The target is an anti-sigma factor antagonist from Phycisphaerae, with the sequence: MKMHFEEHRSAVVLRLEGEFTHEDVDGFRRRCQEWLDRTTGSWIVDGAGMERIDSAGLESLLWFADELRRGAGRLRLANLGDLVAKAMIVTRLDRRFEIHTTIEEAARSLARSEAA

The starting design is a 93-residue minibinder: MSMMDYVKEILEQLQDQKEYVKEVVEDEEIKEKAVKLYDKAIKLAKAAKNKEEDPKKNARKIIKIAKKLLKYLPFAKIAFENVINNAKEVIAS

Folding the sequences together gives this model.
Amino acid sequence: MKMHFEEHRSAVVLRLEGEFTHEDVDGFRRRCQEWLDRTTGSWIVDGAGMERIDSAGLESLLWFADELRRGAGRLRLANLGDLVAKAMIVTRLDRRFEIHTTIEEAARSLARSEAA
Amino acid sequence: MSMMDYVKEILEQLQDQKEYVKEVVEDEEIKEKAVKLYDKAIKLAKAAKNKEEDPKKNARKIIKIAKKLLKYLPFAKIAFENVINNAKEVIAS
């Protein structure tokens, strides 16, 4: 799995490409932790390139959401493909994440949360 | 939630998971084995829902089937754990 981090004023955008499986857990956690150690705030996961996710990948996203919440940050998911969206539904995790069609919608939701 | 609320949720989970598995599993032999297990579990859940068979007895059978599914499809662990947990709630009711 490829990970691309882009720091913006209001959030970090993390683009995921390929398959997110148990083989990717250690790398995902290490790289995300390096960013968490030096940044605060909210994140948007861009799933446009994410072809597949398994239970280990989903557990890693839950871990990341929890880590962000400890720092008062929020996680948004955006651009989920059909297969990944179905993985969220069959695991009932679609209700645990805030999921948007586009990055722009996810960013607007973060702005509304800060104003509230 | 009531016992029957858990039985209905188990049935929905199994139906949703069966369709997902048919879509994502590439190995035709593993897919066919998994679909047969799902069909058996769905029949058990329907019979419990319709009060044709004992819900607690059928929930125990569904747990055994979900554990077999986990062996074939470890990538879907969360899905099978969800079914097992709801089936345990049926038994504890």
């Amino acid at each position: 799995m490829k990970m691309h981090f882009e720091e913006h004023r209001s959030a970090v955008v993390l683009r995921l490409e390929g398959e997110f499986t148990h083989e990717d857990v250690d790398g995902f956690r290490r790289r995300c932790q390096e960013w968490l150690d030096r940044t605060t705030g909210s994140w948007i996961v861009d799933g446009a390139g994410m072809e597949r996710i398994d239970s280990a990948g989903l557990e890693s996203l839950l871990w990341f959401a929890d880590e962000l919440r400890r720092g008062a940050g929020r996680l948004r998911l955006a651009n989920l493909g059909d297969l990944v969206a179905k993985a969220m539904i069959v695991t009932r995790l679609d209700r645990r994440f805030e999921i948007h069609t586009t990055i722009e919608e996810a960013a607007r939701s973060l702005a509304r949360s800060e104003a509230a | 939630m009531s016992m029957m609320d858990y039985v209905k949720e188990i049935l929905e989970q199994l139906q949703d998971q069966k369709e997902y598995v048919k879509e994502v599993v590439e190995d035709e032999e593993i897919k066919e084995k998994a679909v047969k297990l799902y069909d058996k579990a769905i029949k058990l859940a329907k019979a419990a829902k319709n009060k044709e068979e004992d819900p607690k007895k059928n929930a125990r059978k569904i747990i055994k089937i979900a554990k077999k599914l986990l062996k074939y499809l470890p990538f879907a662990k969360i899905a099978f754990e969800n079914v097992i947990n709801n089936a345990k709630e049926v038994i504890a009711s």

The site combines hydrophobic helical surface (L58, L83, A87, V90) with charged and polar residues such as S55, E59, K86 and R92. The binder's first helix runs past target residues 83 to 92, while its fourth helix and the preceding loop meet S55 and T91. All structures and changes in binding described here are computed predictions, unconfirmed by measurement. Mutations always belong to the binder, and each trial is compared with the parent sequence, the best design up to that point.

The first trial is E9D+E12W+Q17V. E9 forms a salt bridge with target R92, E12 grazes the same arginine, and Q17 grazes target V90. With these mutations in place, the target is predicted to be engaged far worse than by the parent sequence. No reliable complex emerges, so the new contacts are unknown. The shorter aspartate may fail to reach R92.

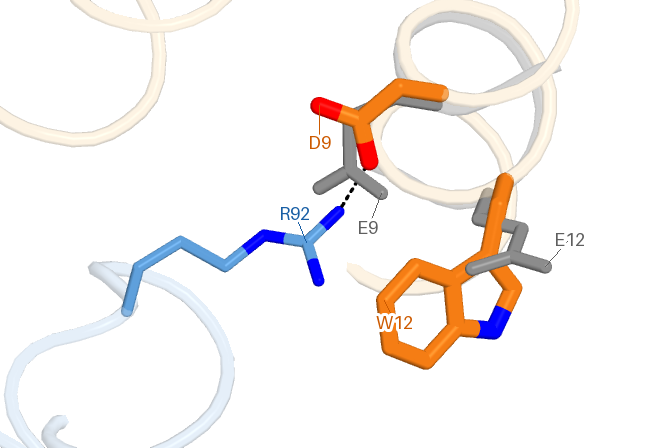
E9D and E12W near target R92, with old side chains in gray, new ones in orange and target residues in blue. In every panel, a dashed line is a polar contact in that particular model; the text follows the consensus of the predictions, so the two can differ.

The second trial is E9Q+Q13R+E23Y. Like E9, Q13 lies by target R92, though only glancingly. E23 rests against target L83 and K86, pairing with the lysine's charge but lying near the acidic D82. Scoring suggests much poorer binding, and the binder's placement is uncertain. Removing acids and adding an arginine probably suits this basic surface badly.

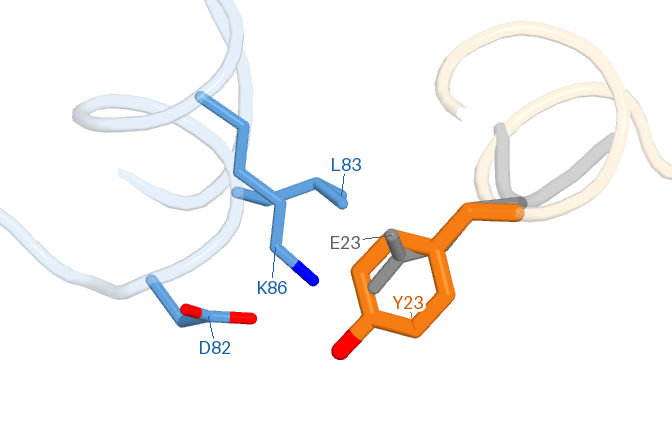
E23Y laid onto the parent's pose, beside target D82, L83 and K86.

Y20M+E23T changes E23 together with Y20, whose ring lies against target K86, A87 and V90. This form is predicted to grip the target far less tightly and has no dependable pose. Methionine lacks the ring's flat face and threonine cannot form a salt bridge, so either could be responsible.

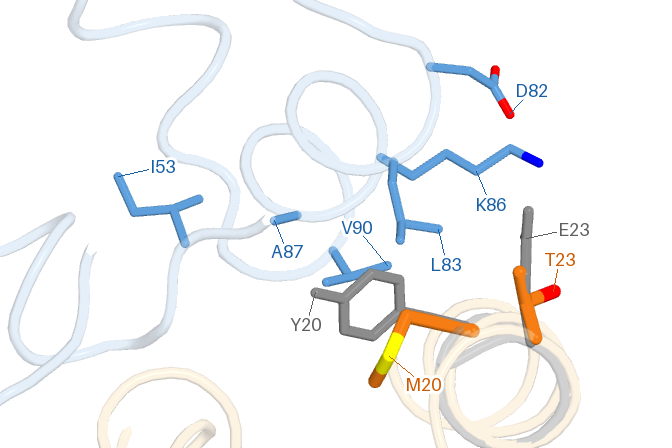
Y20M and E23T laid onto the parent's pose, near target L83, K86, A87 and V90.

Q13W+E23Y+V24Y puts aromatics at the margin of target R92, at the K86 salt bridge, and where V24 meets target L83. Predicted engagement is far worse than the parent's, with no clear docking arrangement. The large rings may crowd the helix away from the target, compounding the loss of charge.

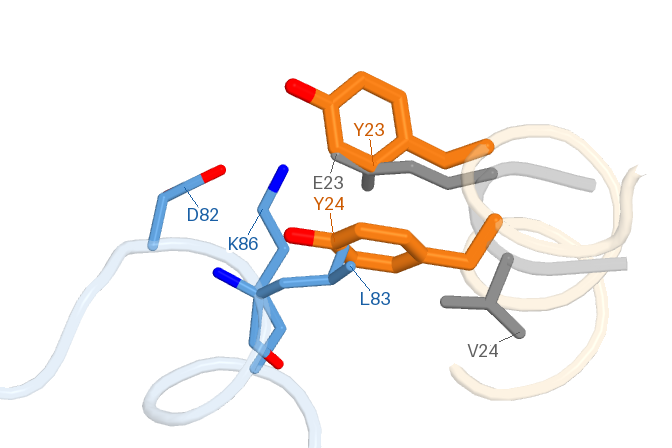
V24Y and E23Y laid onto the parent's pose, by target D82, L83 and K86.

In L70K+K77G+K88R, only K77 has a steady contact, a backbone hydrogen bond to target S55. Scoring suggests poorer binding. G77 keeps that bond, and the other new residues stay clear of the target, so contacts do not explain the decline. Glycine or the loss of leucine might loosen the binder's helices.

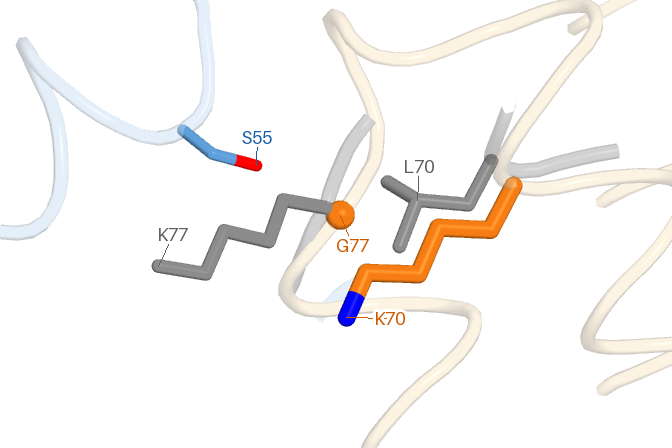
K77G and L70K, with target S55.

E12D+Q13I+E23S alters the light contacts of E12 and Q13 with target R92, along with the salt bridge from E23 to target K86. This form is expected to hold the target far less tightly, and its position is unresolved. A small polar serine is probably no substitute for glutamate's reach and charge, although its effect is not isolated.

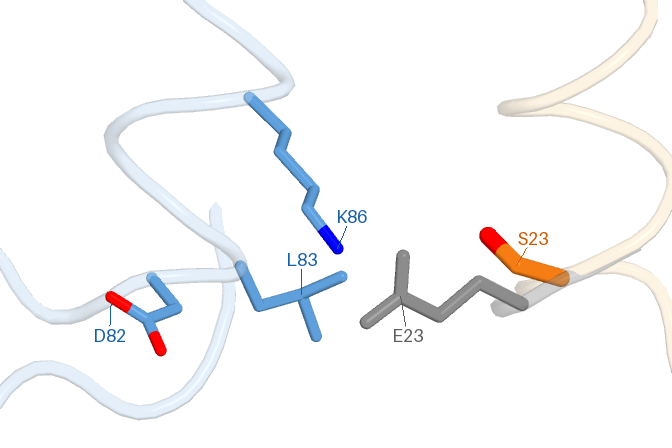
E23S beside target D82, L83 and K86.

The seventh trial is Q15E+F75P+I78L. Q15 has no steady partner, F75 and I78 hydrogen-bond to target S55 through the backbone, and I78 also nestles against target S55, L58, E59 and T91. With these changes, the target is predicted to be engaged worse. Yet the contacts all survive, and P75 adds one with target D54. The cause is unclear, though proline's rigidity or leucine's different branching could matter.

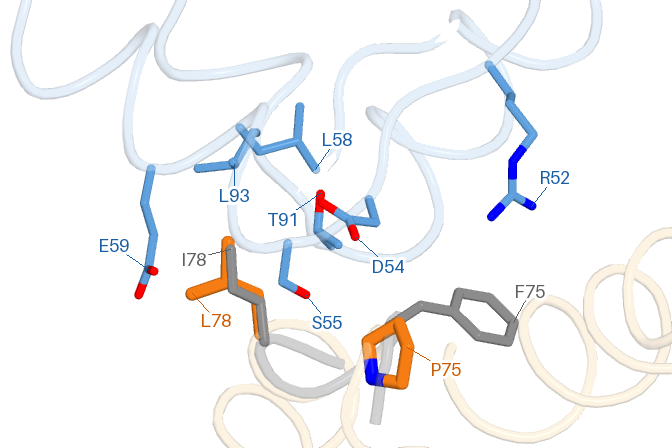
I78L and F75P among target D54, S55, L58, E59 and T91.

Q13E+F75D+F80Y again changes Q13, at the edge of target R92, and F75, bonded to target S55, along with F80, which has no steady contact. Scoring suggests better binding, and this becomes the parent sequence. D75 keeps the backbone bonds and gains a salt bridge with target R52, while pressing against the like-charged target D54. E13 still only grazes R92, and Y80 stays out of contact. The new ion pair is the likeliest benefit, but the mutations share the credit.

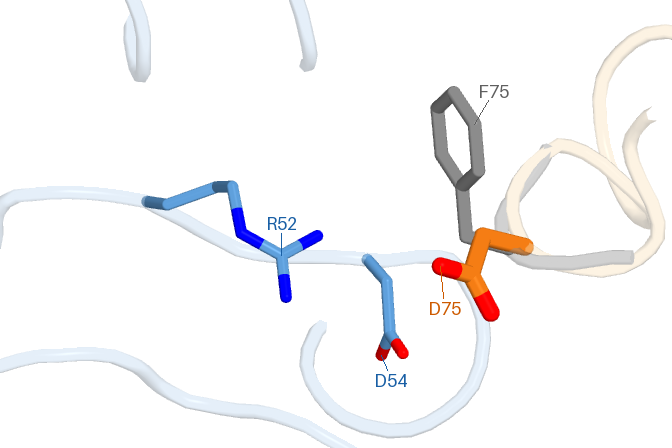
F75D beside target R52 and D54.

K8Q+D16K+D75F changes the noncontacting K8, reverses the charge of D16, a salt-bridge partner of target R92, and removes the acid facing target R52. This form is predicted to grip far less tightly and cannot be placed with confidence. Phenylalanine at 75 allows a pose in the starting design, so reversion alone seems an incomplete explanation. Repulsion between K16 and R92 may contribute.

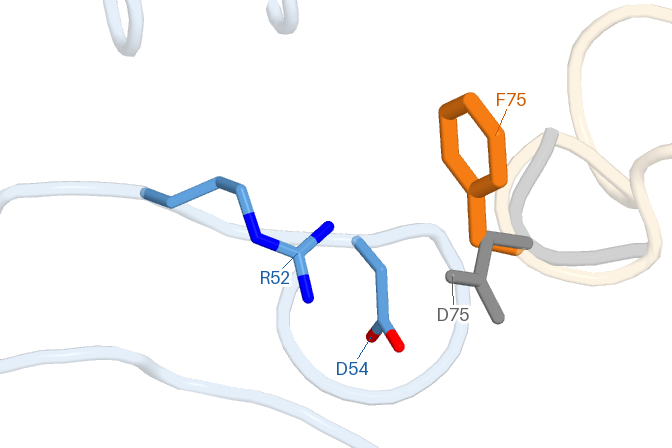
D75F next to target R52 and D54.

The tenth trial is Y20M+D75L+N82S. In this parent Y20 covers target L83, K86, A87 and V90, D75 pairs with target R52, and N82 hydrogen-bonds to the backbone of target T91. Modelled engagement is far worse, with no trustworthy complex. Packing, charge pairing and hydrogen bonding may all suffer together.

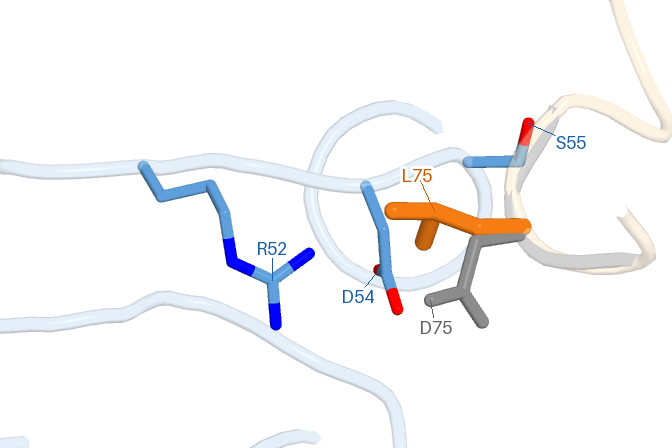
D75L laid onto the parent's pose, near target R52, D54 and S55.

E12D+E13F replaces glutamates that only brush target R92. Scoring suggests much poorer binding, without a settled pose. Such light contacts hardly account for so large a change. Phenylalanine may be too bulky here, or aspartate may weaken the helix.

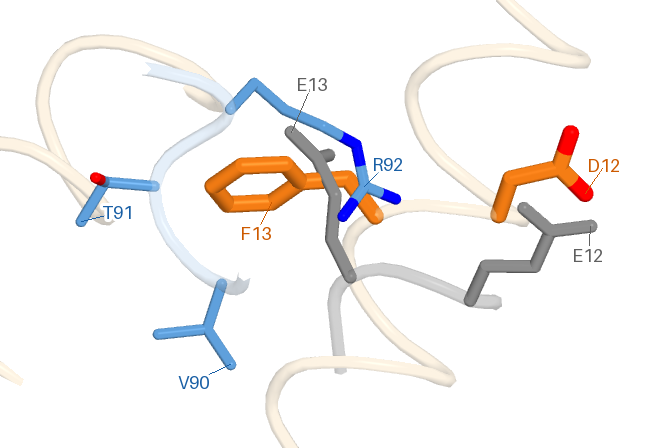
E13F and E12D near target V90, T91 and R92.

Y20F+E23D+I78Q takes the hydroxyl from the ring over target V90, shortens the partner of target K86, and makes the residue between target L58 and T91 polar. The predicted grip is far weaker and the docking uncertain. Glutamine may fit poorly into isoleucine's partly hydrophobic niche, but the conservative changes cannot be cleared of blame.

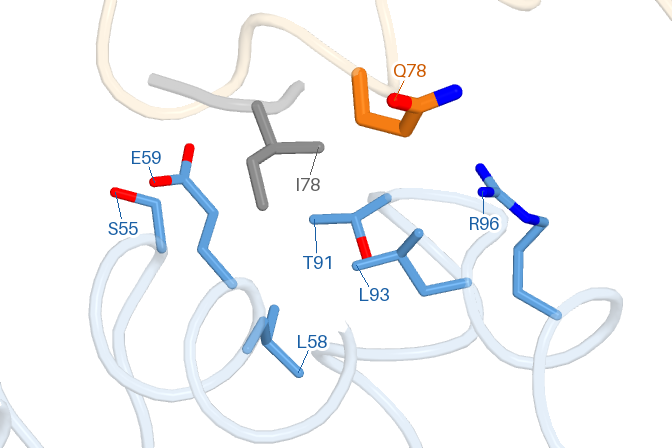
I78Q among target S55, L58, E59 and T91.

In A76L+K77V, A76 lightly touches target S55 and K77 bonds to it through the backbone. With these mutations, the target is predicted to be engaged better, and the variant becomes the parent sequence. V77 keeps the bond and L76 now also grazes target V90, although I78 loses contact with target L58. These small shifts do not clearly explain the gain. Extra hydrophobic bulk may help seat the loop and the start of the fourth helix.

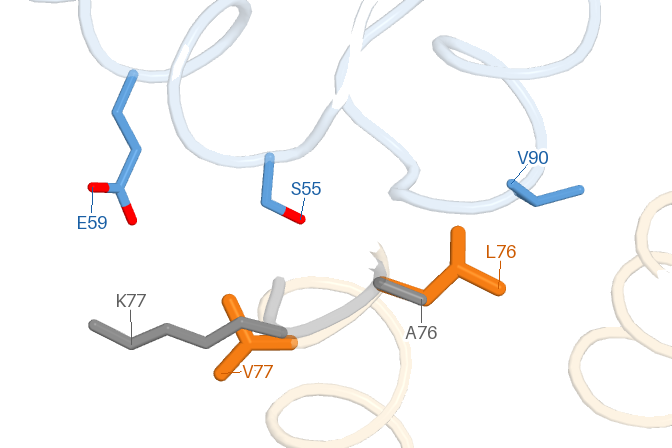
K77V and A76L with target S55, E59 and V90.

E9Q+Y20W changes E9, paired with target R92, and Y20, now lying on target K86, A87 and V90. Scoring suggests much poorer binding. Q9 has no steady contact, and W20 keeps K86 and V90 but loses A87. The neutral amide apparently cannot hold the arginine, and the larger ring may sit less snugly.

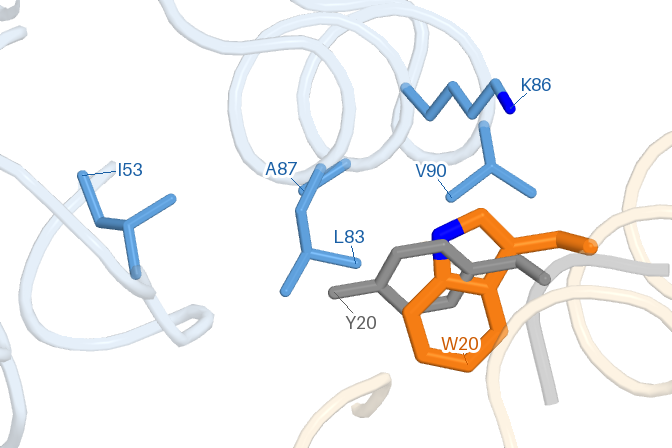
Y20W near target L83, K86, A87 and V90.

D16F+D75Y exchanges the aspartates paired with target R92 and R52 for aromatics. This form is expected to bind far less tightly, and no convincing pose is found. Rings can stack on arginine, but here they seem not to make up for the lost charges.

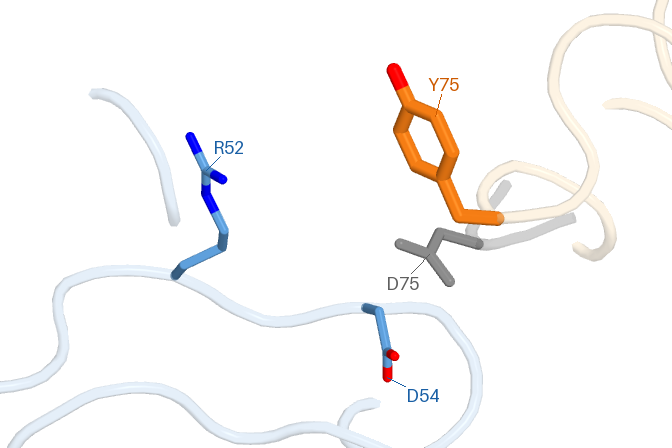
D75Y beside target R52 and D54.

Y20W+L76F+A79Y enlarges Y20, over target K86, A87 and V90, along with L76, which skims target S55 and V90, and A79, which skims target V90 and T91. Predicted engagement is far worse, leaving the binder's position in doubt. All these residues approach V90, where there may be too little room for the added bulk.

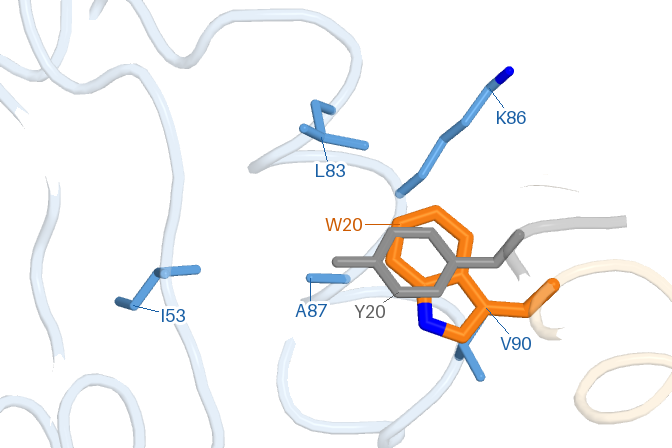
Y20W with target K86, A87 and V90.

D16K+K51G+D54K reverses the charge of D16, paired with target R92, and changes the binder's loop residues K51 and D54, which have no steady target contact. Scoring suggests poorer binding. K16 merely brushes target I89 and V90, and the loop stays out of contact. The binder's E13 now lies against R92 and forms a salt bridge with it, which may partly offset the loss of D16.

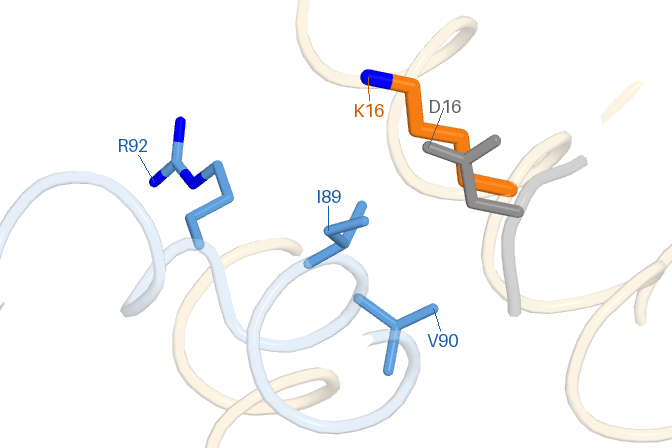
D16K near target I89, V90 and R92.

The best design carries Q13E+F75D+F80Y and A76L+K77V. It is predicted to bind far better than the starting design, through a confidently modelled interface, and its sequence is: MSMMDYVKEILEELQDQKEYVKEVVEDEEIKEKAVKLYDKAIKLAKAAKNKEEDPKKNARKIIKIAKKLLKYLPDLVIAYENVINNAKEVIAS

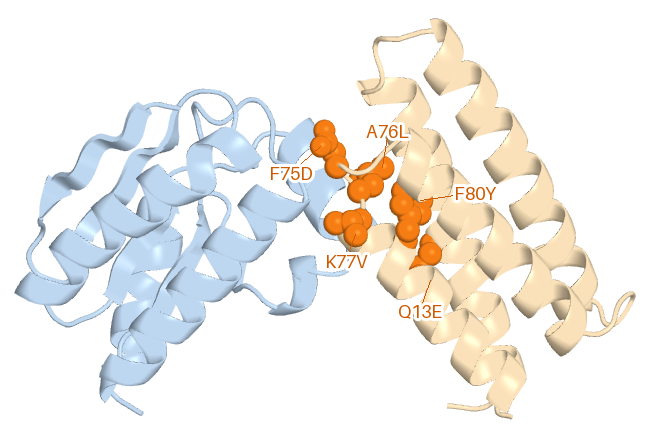
The final complex, with the target in pale blue, the binder in pale orange and the side chains that differ from the start as orange spheres.

The predictions favor a binder that meets this target's basic residues with acids: E9 and D16 for R92, E23 for K86, and D75 for R52. They also favor moderately sized packing residues, with Y20 over target K86, A87 and V90, V24 against target L83, and I78 against target S55, E59 and T91. The binder's backbone at 75, 77 and 78 holds target S55, and the amide of N82 bonds to the backbone of target T91. Leucine at 76 and valine at 77 are favored as a pair.

The changes to avoid, on these predictions, are neutralizing, shortening or reversing the salt-bridging acids, replacing Y20 or I78, and crowding the first helix or the surroundings of target V90 with large aromatics. Because every trial combines mutations, these preferences describe patterns across designs more securely than the effect of any single residue.